Client: My target is pyridoxamine 5'-phosphate oxidase from Flavobacteriaceae: MMYRSDDHNPIEHFQKWFFEVDKSYPEDETNAMILSTKGLDGFPKSRVVLLKKFTWEGFLFFTNYNSEKGKAIANDSKVSLLFNWVNSKRQILILGRAEKLSENISEGYFESRPEGSKLSAWVSNQSEVIVSRNVLEERLKKYRIQFRNKEITKPDYWGGYIVKPHYLEFMKQDLIADVTSIVNYKITLDHSWEKEEWFRKDVEFSGYKK

The starting design is a 72-residue minibinder: MKEILEKLKKFLREDMKEKNLDYKEYEFSDRDEIHNFMKEVSKNGGKYFAEVAILNYKGKKYWVVAVRKREK

This is the structural model for those sequences.
């Protein structure tokens, strides 16, 4: 048996598209993705987060564990990620489970951050909703004093998640042929990937001109 | 900025070290350079895995890539 699950690796597909889009459309934030969670109130919630790392296991981002998204993931780890690259006419939908990274890994990444970003993690702990500029400035001054002449350590509530996918869908629109191509990947019980490709004829609303 | 990239590389090394994997690391600040590099990695018929760390800072992107040989 010469072939293994790696023959249909969706992360290689993601990598190819990511760098093609990133080169061709530098004004887009190619690593911005929409994270959707099952909200604590039962409604789905979405917000933009930045992809910080991707590996063969999944997709990493960092956040405040006490935020709404952090609490939602703690209650139900099922999430989706959506990359919507408008200028390249491409989308990638990822379904998976978010798992906390180890504190060692989260501390390692925190240390790589610029000082302003490290302080911002401390400033943003208390309130996620209504914070006046004066309160933010006072908190920033406080933490600058607290960390004067010291390394800025990671707050306990700040850290990372890895989203481990079980389904990925790559969608690309061909405006000349009026066709959308879709490639999806589903993980199997033996941890290999099943790949399918299919096409959808796009129905255009009549009345459009050039 | 150089110091930030070295810390990001250290982060990648620690993860790979825990997994006891042989790898080589590369850093990029130019989109054409990383694009061409990733094309070369892909040309090898899937012989290599690449893990990519991304830093966005003041409107610029920086990448650190760890490349390792795929086990068969």
């Amino acid at each position: 048996m010469m072939y293994r699950s790696d023959d249909h690796n969706p992360i290689e597909h993601f990598q190819k598209w990511f760098f093609e889009v990133d080169k061709s459309y530098p004004e887009d934030e190619t690593n911005a993705m929409i994270l959707s969670t099952k909200g604590l109130d039962g409604f789905p919630k979405s917000r933009v987060v930045l992809l910080k790392k991707f590996t063969w296991e999944g997709f990493l981002f960092f956040t405040n564990y006490n935020s709404e998204k952090g609490k939602a993931i703690a209650n139900d780890s099922k999430v989706s990620l959506l990359f919507n690259w408008v200028n390249s006419k491409r989308q990638i939908l990822i379904l998976g489970r978010a798992e906390k990274l180890s504190e060692n890994i989260s501390e390692g990444y925190f240390e790589s951050r610029p000082e302003g970003s490290k302080l911002s993690a401390w400033v943003s702990n208390q309130s996620e909703v209504i914070v006046s500029r004066n309160v933010l400035e006072e908190r920033l001054k406080k933490y600058r004093i607290q960390f004067r002449n010291k390394e800025i350590t990671k707050p306990d509530y700040w850290g990372g998640y890895i989203v481990k996918p079980h389904y990925l869908e790559f969608m690309k629109q061909d405006l000349i042929a009026d066709v959308t191509s879709i490639v999806n990947y589903k993980i199997t019980l033996d941890h290999s990937w099943e790949k399918e490709e299919w096409f959808r004829k796009d129905v255009e609303f009549s009345g459009y001109k050039k | 900025m150089k110091e930030i990239l070295e810390k990001l590389k250290k982060f990648l090394r620690e993860d790979m070290k825990e997994k006891n994997l042989d790898y080589k690391e590369y850093e990029f600040s130019d989109r054409d350079e990383i694009h061409n590099f990733m094309k070369e990695v892909s040309k090898n018929g899937g012989k290599y895995f690449a893990e990519v760390a991304i830093l966005n800072y003041k409107g610029k992107k920086y990448w650190v890539v760890a490349v390792r040989k795929r086990e068969k």

How does it sit on the target?

Consultant: The structures and binding effects here, however plausible, are predictions rather than measurements. The binder's second strand pairs with a target strand, its V52 and I54 making backbone hydrogen bonds to target F54 and K52. Its first helix lies against target I105, G108, Y109 and S112, while its second helix and third strand cover target F19. Salt bridges join binder D15 and E51 to target K53, and binder R31 and K61 to target D22. This design is our reference until a better one replaces it.

Client: What does F11L do in the first helix?

Consultant: Predicted binding is essentially unchanged, so the reference stays. Leucine keeps phenylalanine's contacts with target I105, G108 and Y109 but misses K53. The aromatic ring appears dispensable.

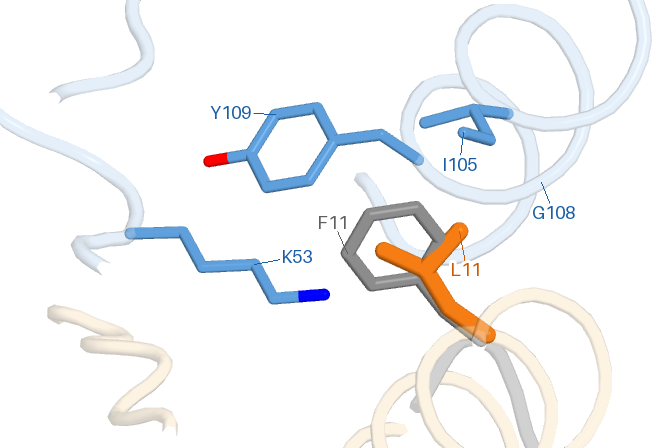
F11L beside target K53, I105, G108 and Y109, with the old side chain gray, the new one orange and target residues blue. Here and below, any dashes link polar atoms that lie close in one sampled model; the text goes by what most predictions agree on, which may be fewer bonds.

Client: And F11V?

Consultant: It is predicted to strengthen binding, and this design becomes the reference. Valine touches only target G108 and Y109, giving up K53 and I105. A compact side chain may let the helices fit together more comfortably, though the contacts alone don't explain the gain.

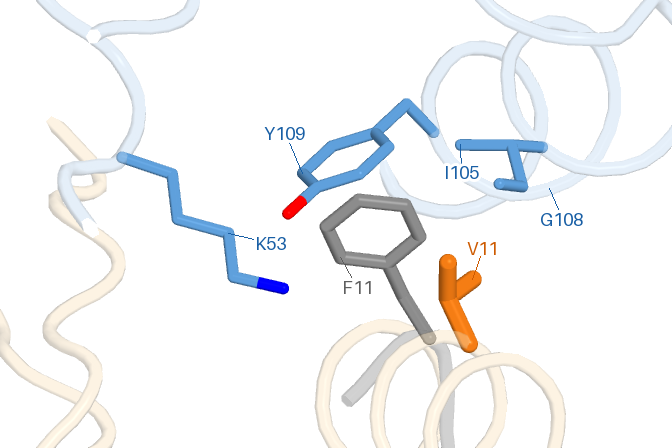
F11V with target K53, I105, G108 and Y109.

Client: What about F49Y/R70F, in the second strand and a loop?

Consultant: Computed binding stays about level, and neither edit is kept. Tyrosine retains target W56 and adds Y3, while binder F70 trades a salt bridge with target E12 for packing against Y3, R4, S5 and W56. Covering more surface need not help.

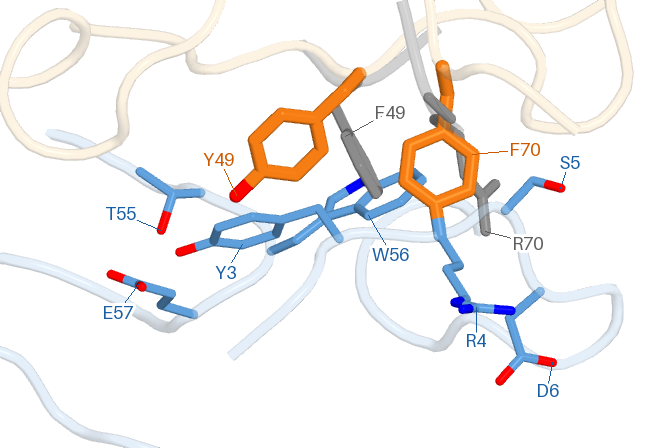
F49Y/R70F near target Y3, R4, S5 and W56.

Client: How does K61S fare in the third strand?

Consultant: Predicted binding is reduced, so lysine stays. In the reference it forms salt bridges with target D22 and E29, whereas the short, neutral serine finds no lasting partner. Binder I54 also loses some packing, suggesting the cost spreads beyond the charge pairs.

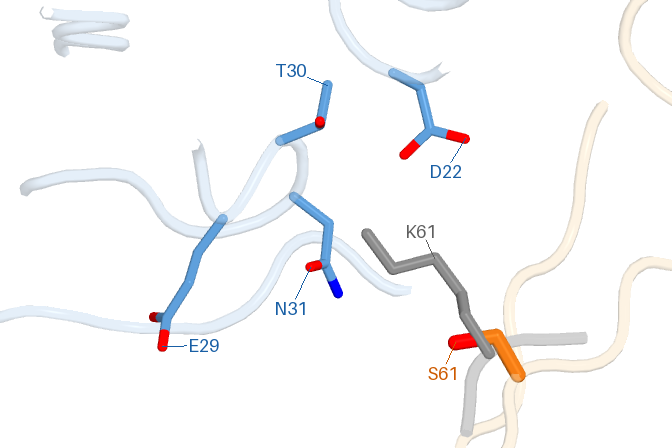
K61S with target D22, E29, T30 and N31.

Client: What happens with A53K in the second strand?

Consultant: It is predicted to weaken binding greatly and is dropped. The binder's alanine rests against the target's own K53. The edited binder cannot be placed reliably, but crowding and repulsion between the lysines are plausible causes.

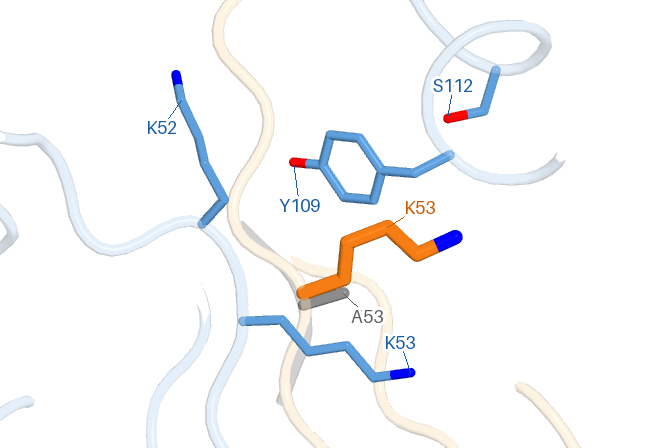
Binder edit A53K near target K52, K53, Y109 and S112.

Client: And K61E?

Consultant: Computed binding goes down sharply, so the reference stands. There is no trustworthy bound arrangement to inspect. Glutamate would put a negative charge where lysine pairs with target D22 and E29, and repulsion could explain why it fares worse than serine.

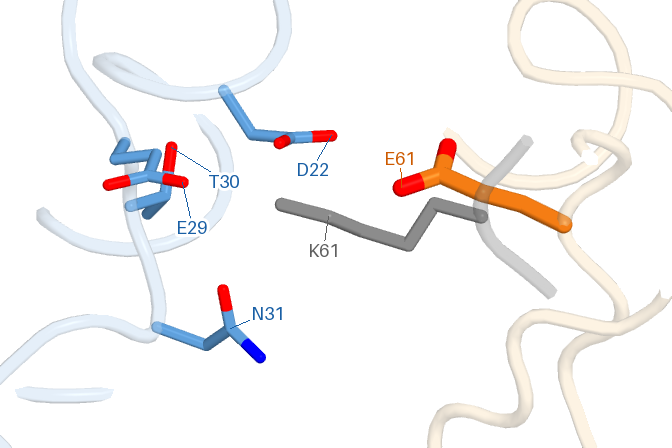
K61E with target D22, E29, T30 and N31.

Client: What does A53L do?

Consultant: The predicted effect is negative, and alanine stays. Leucine still touches target K53, but binder L12 loses that contact and binder I4 loses target P114. Together with the lysine result, this suggests there is little spare room here.

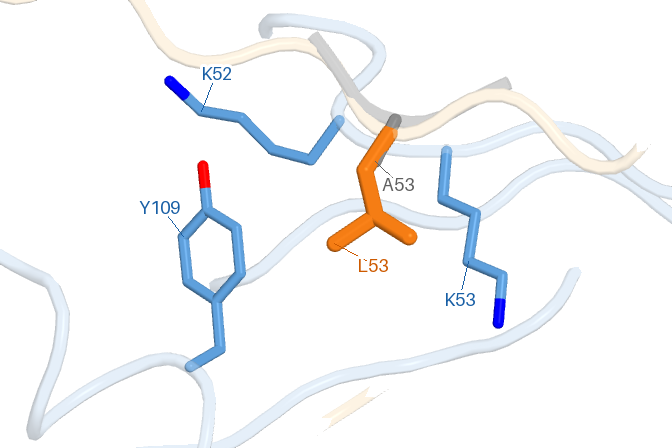
Binder edit A53L near target K52, K53 and Y109.

Client: What about D15E in the first helix?

Consultant: Predicted binding is improved, making this the reference. Glutamate keeps the salt bridge to target K53 and the contact with I105, and now packs against and hydrogen-bonds to Y109. Its extra methylene probably supplies the reach. Binder V11 also picks up target I105.

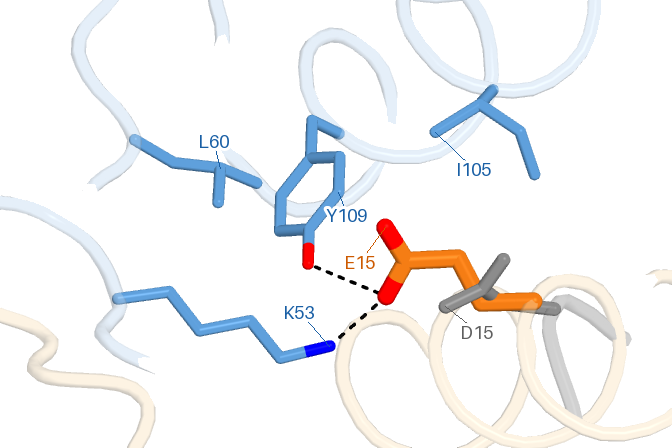
D15E among target K53, L60, I105 and Y109.

Client: How about L8M/V52M, in the first helix and second strand?

Consultant: The pair is predicted to impair binding severely, so neither is kept. Binder M8 retains target Y109 and adds S112, while binder M52 preserves valine's contacts with target F19 and F54. Elsewhere, binder V11 loses target I105 and binder L12 loses target K53. The longer side chains may disturb the fit, but neither edit can be blamed individually.

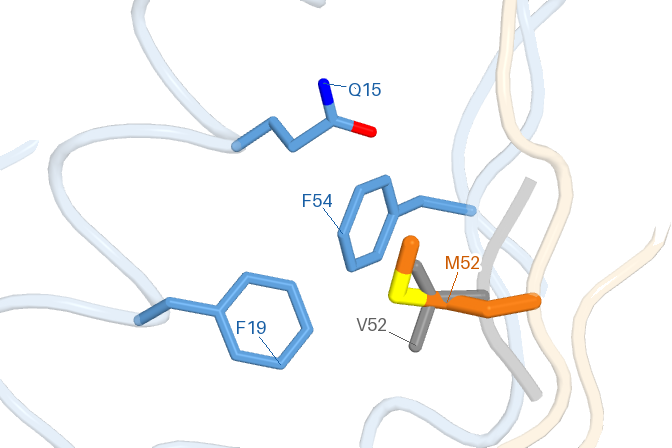
V52M with target Q15, F19 and F54.

Client: What does W63Y do in the third strand?

Consultant: Computed binding goes up, and the edit joins the reference. Tryptophan lies against target F19; tyrosine reaches both F18 and F19 and hydrogen-bonds to D22. A ring tipped with a hydroxyl seems well matched to this aromatic patch with an acidic edge, even though binder K61 loses its bridge to target E29.

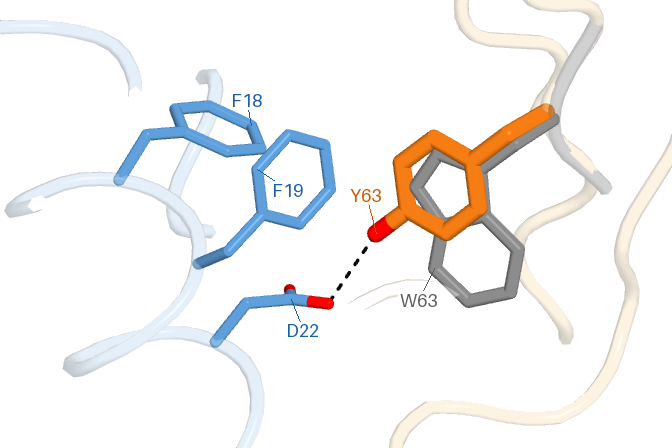
W63Y beside target F18, F19 and D22.

Client: And I4L, early in the first helix?

Consultant: The predicted effect is positive, so it is carried forward. Isoleucine touches target P114, while leucine reaches R113 too. Moving the branch farther from the backbone may suit this target loop, and leucine generally favors helices more.

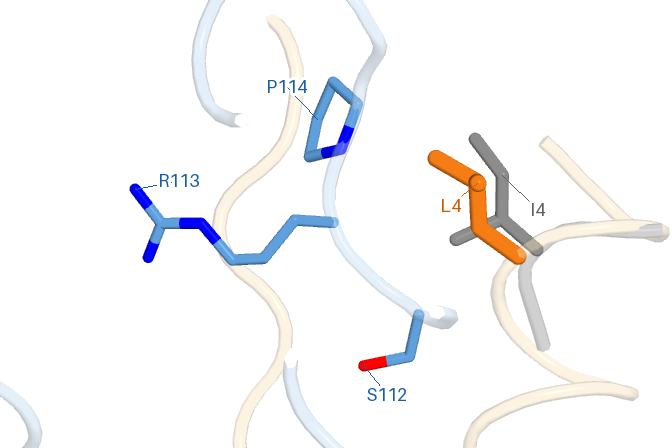
I4L near target S112, R113 and P114.

Client: What happens with L4I/E15K?

Consultant: Predicted binding is greatly reduced, and the reference holds. Isoleucine gives up target R113 again. Binder K15 gains a salt bridge to target E57, but loses I105 and Y109 and puts a positive charge beside target K53. That repulsion probably adds to the cost of undoing I4L, though E15K is not seen alone.

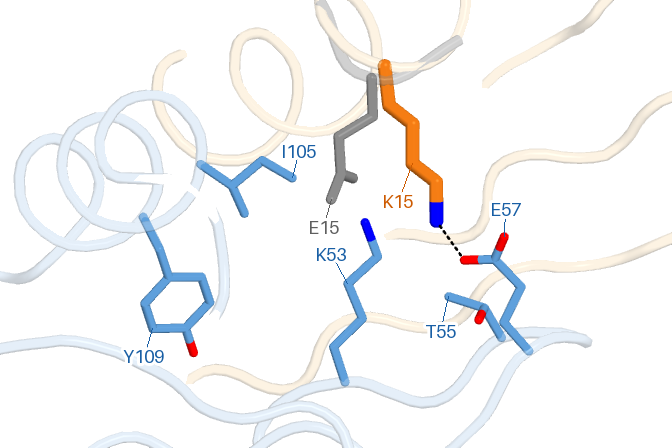
E15K among target K53, T55, E57, I105 and Y109.

Client: How does Y48E fare in the second strand?

Consultant: Predicted binding is about the same, so tyrosine remains. It only grazes target E12, and glutamate makes no persistent contact, which suggests this position contributes little to the interface.

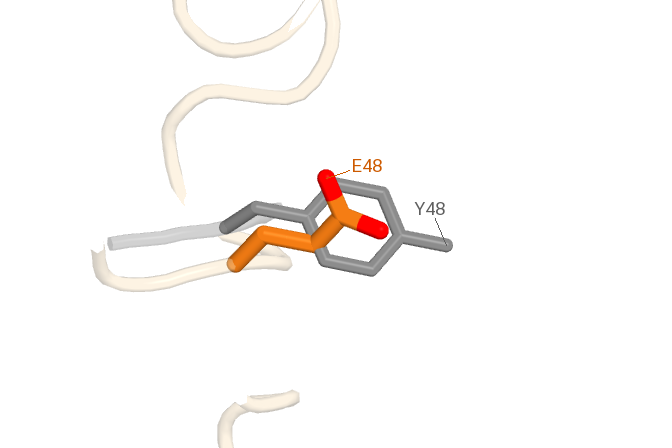
Y48E, with no target residue near enough to be drawn.

Client: And Y63R?

Consultant: It is predicted to weaken binding drastically and is set aside. Where this binder would sit is uncertain. Arginine could in principle pair with target D22, but it lacks the ring that both tyrosine and tryptophan lay against target F19, a likely reason for the loss.

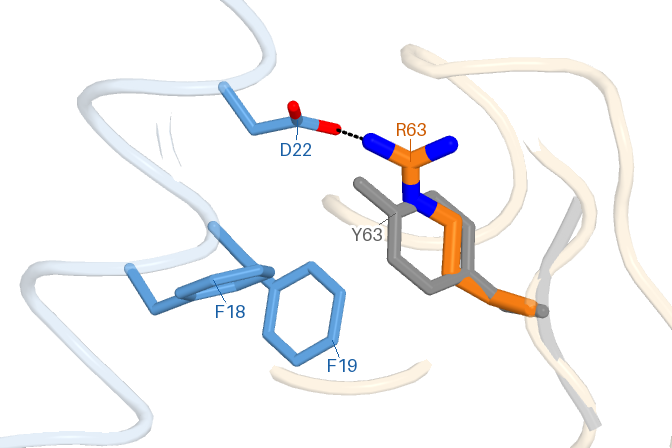
Y63R beside target F18, F19 and D22.

Client: What about F49M/E51D, both in the second strand?

Consultant: Together they are predicted to improve binding, giving a new reference. Methionine takes over phenylalanine's packing against target W56, and aspartate keeps glutamate's contact with target T55 and salt bridge to K53. The partners are the same, so the contacts don't explain the gain, and neither edit can take sole credit.

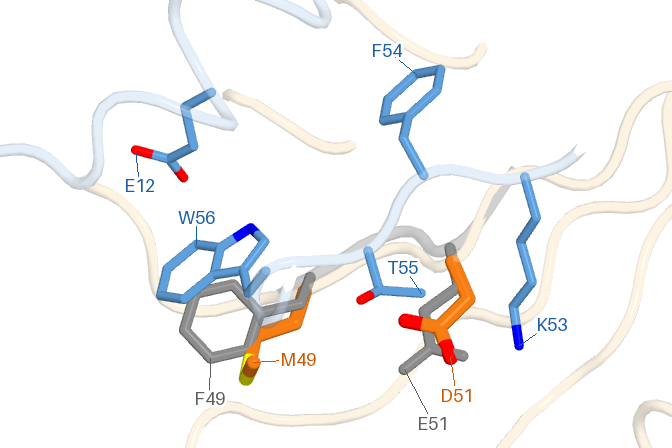
F49M/E51D near target K53, F54, T55 and W56.

Client: And D51F?

Consultant: Computed binding goes down, so aspartate stays. Phenylalanine still touches target T55 but cannot form the salt bridge that either acid makes with K53, which probably accounts for the drop. Binder E15 also loses its packing against target Y109.

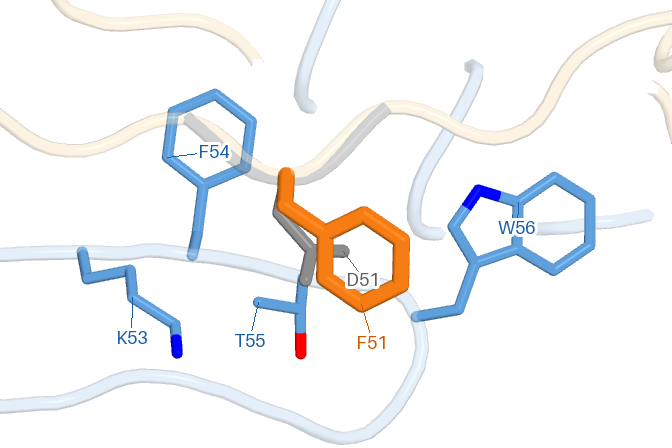
D51F with target K53, F54, T55 and W56.

Client: Which design is best overall?

Consultant: The one carrying I4L/F11V/D15E/F49M/E51D/W63Y, whose predicted binding is greatly improved over the start: MKELLEKLKKVLREEMKEKNLDYKEYEFSDRDEIHNFMKEVSKNGGKYMADVAILNYKGKKYYVVAVRKREK

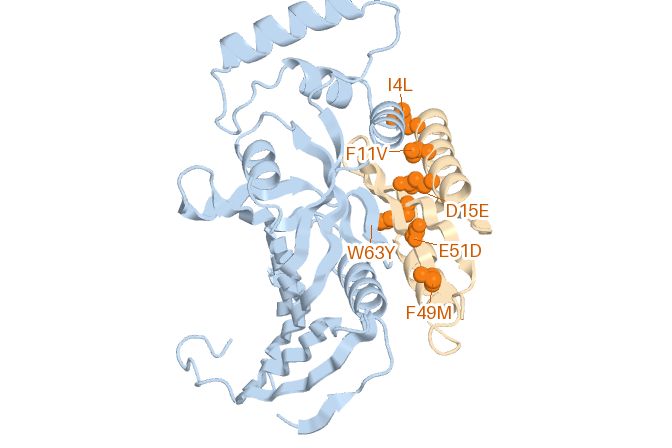
The final complex, with the target pale blue, the binder pale orange and side chains that differ from the start as orange spheres.

Client: So what does this target want from a binder?

Consultant: The predictions favor a paired strand with complementary charges around it. Binder V52 and I54 supply the backbone hydrogen bonds, with a small alanine between them. Target K53 is best met by acids at binder positions 15 and 51, with glutamate at 15 also reaching target Y109. The acidic patch around target D22 favors lysine at binder position 61.

For packing, they favor leucine at binder position 4 against target R113 and P114, compact valine at 11 against target G108 and Y109, and tyrosine at 63 against target F18 and F19. Methionine at binder position 49 covers target W56, though its support comes only alongside D51.

They argue against placing like charges near target K53 or D22, enlarging binder A53, removing the charge at binder position 51 or 61, replacing the ring at 63 with arginine, or putting methionines at 8 and 52 together.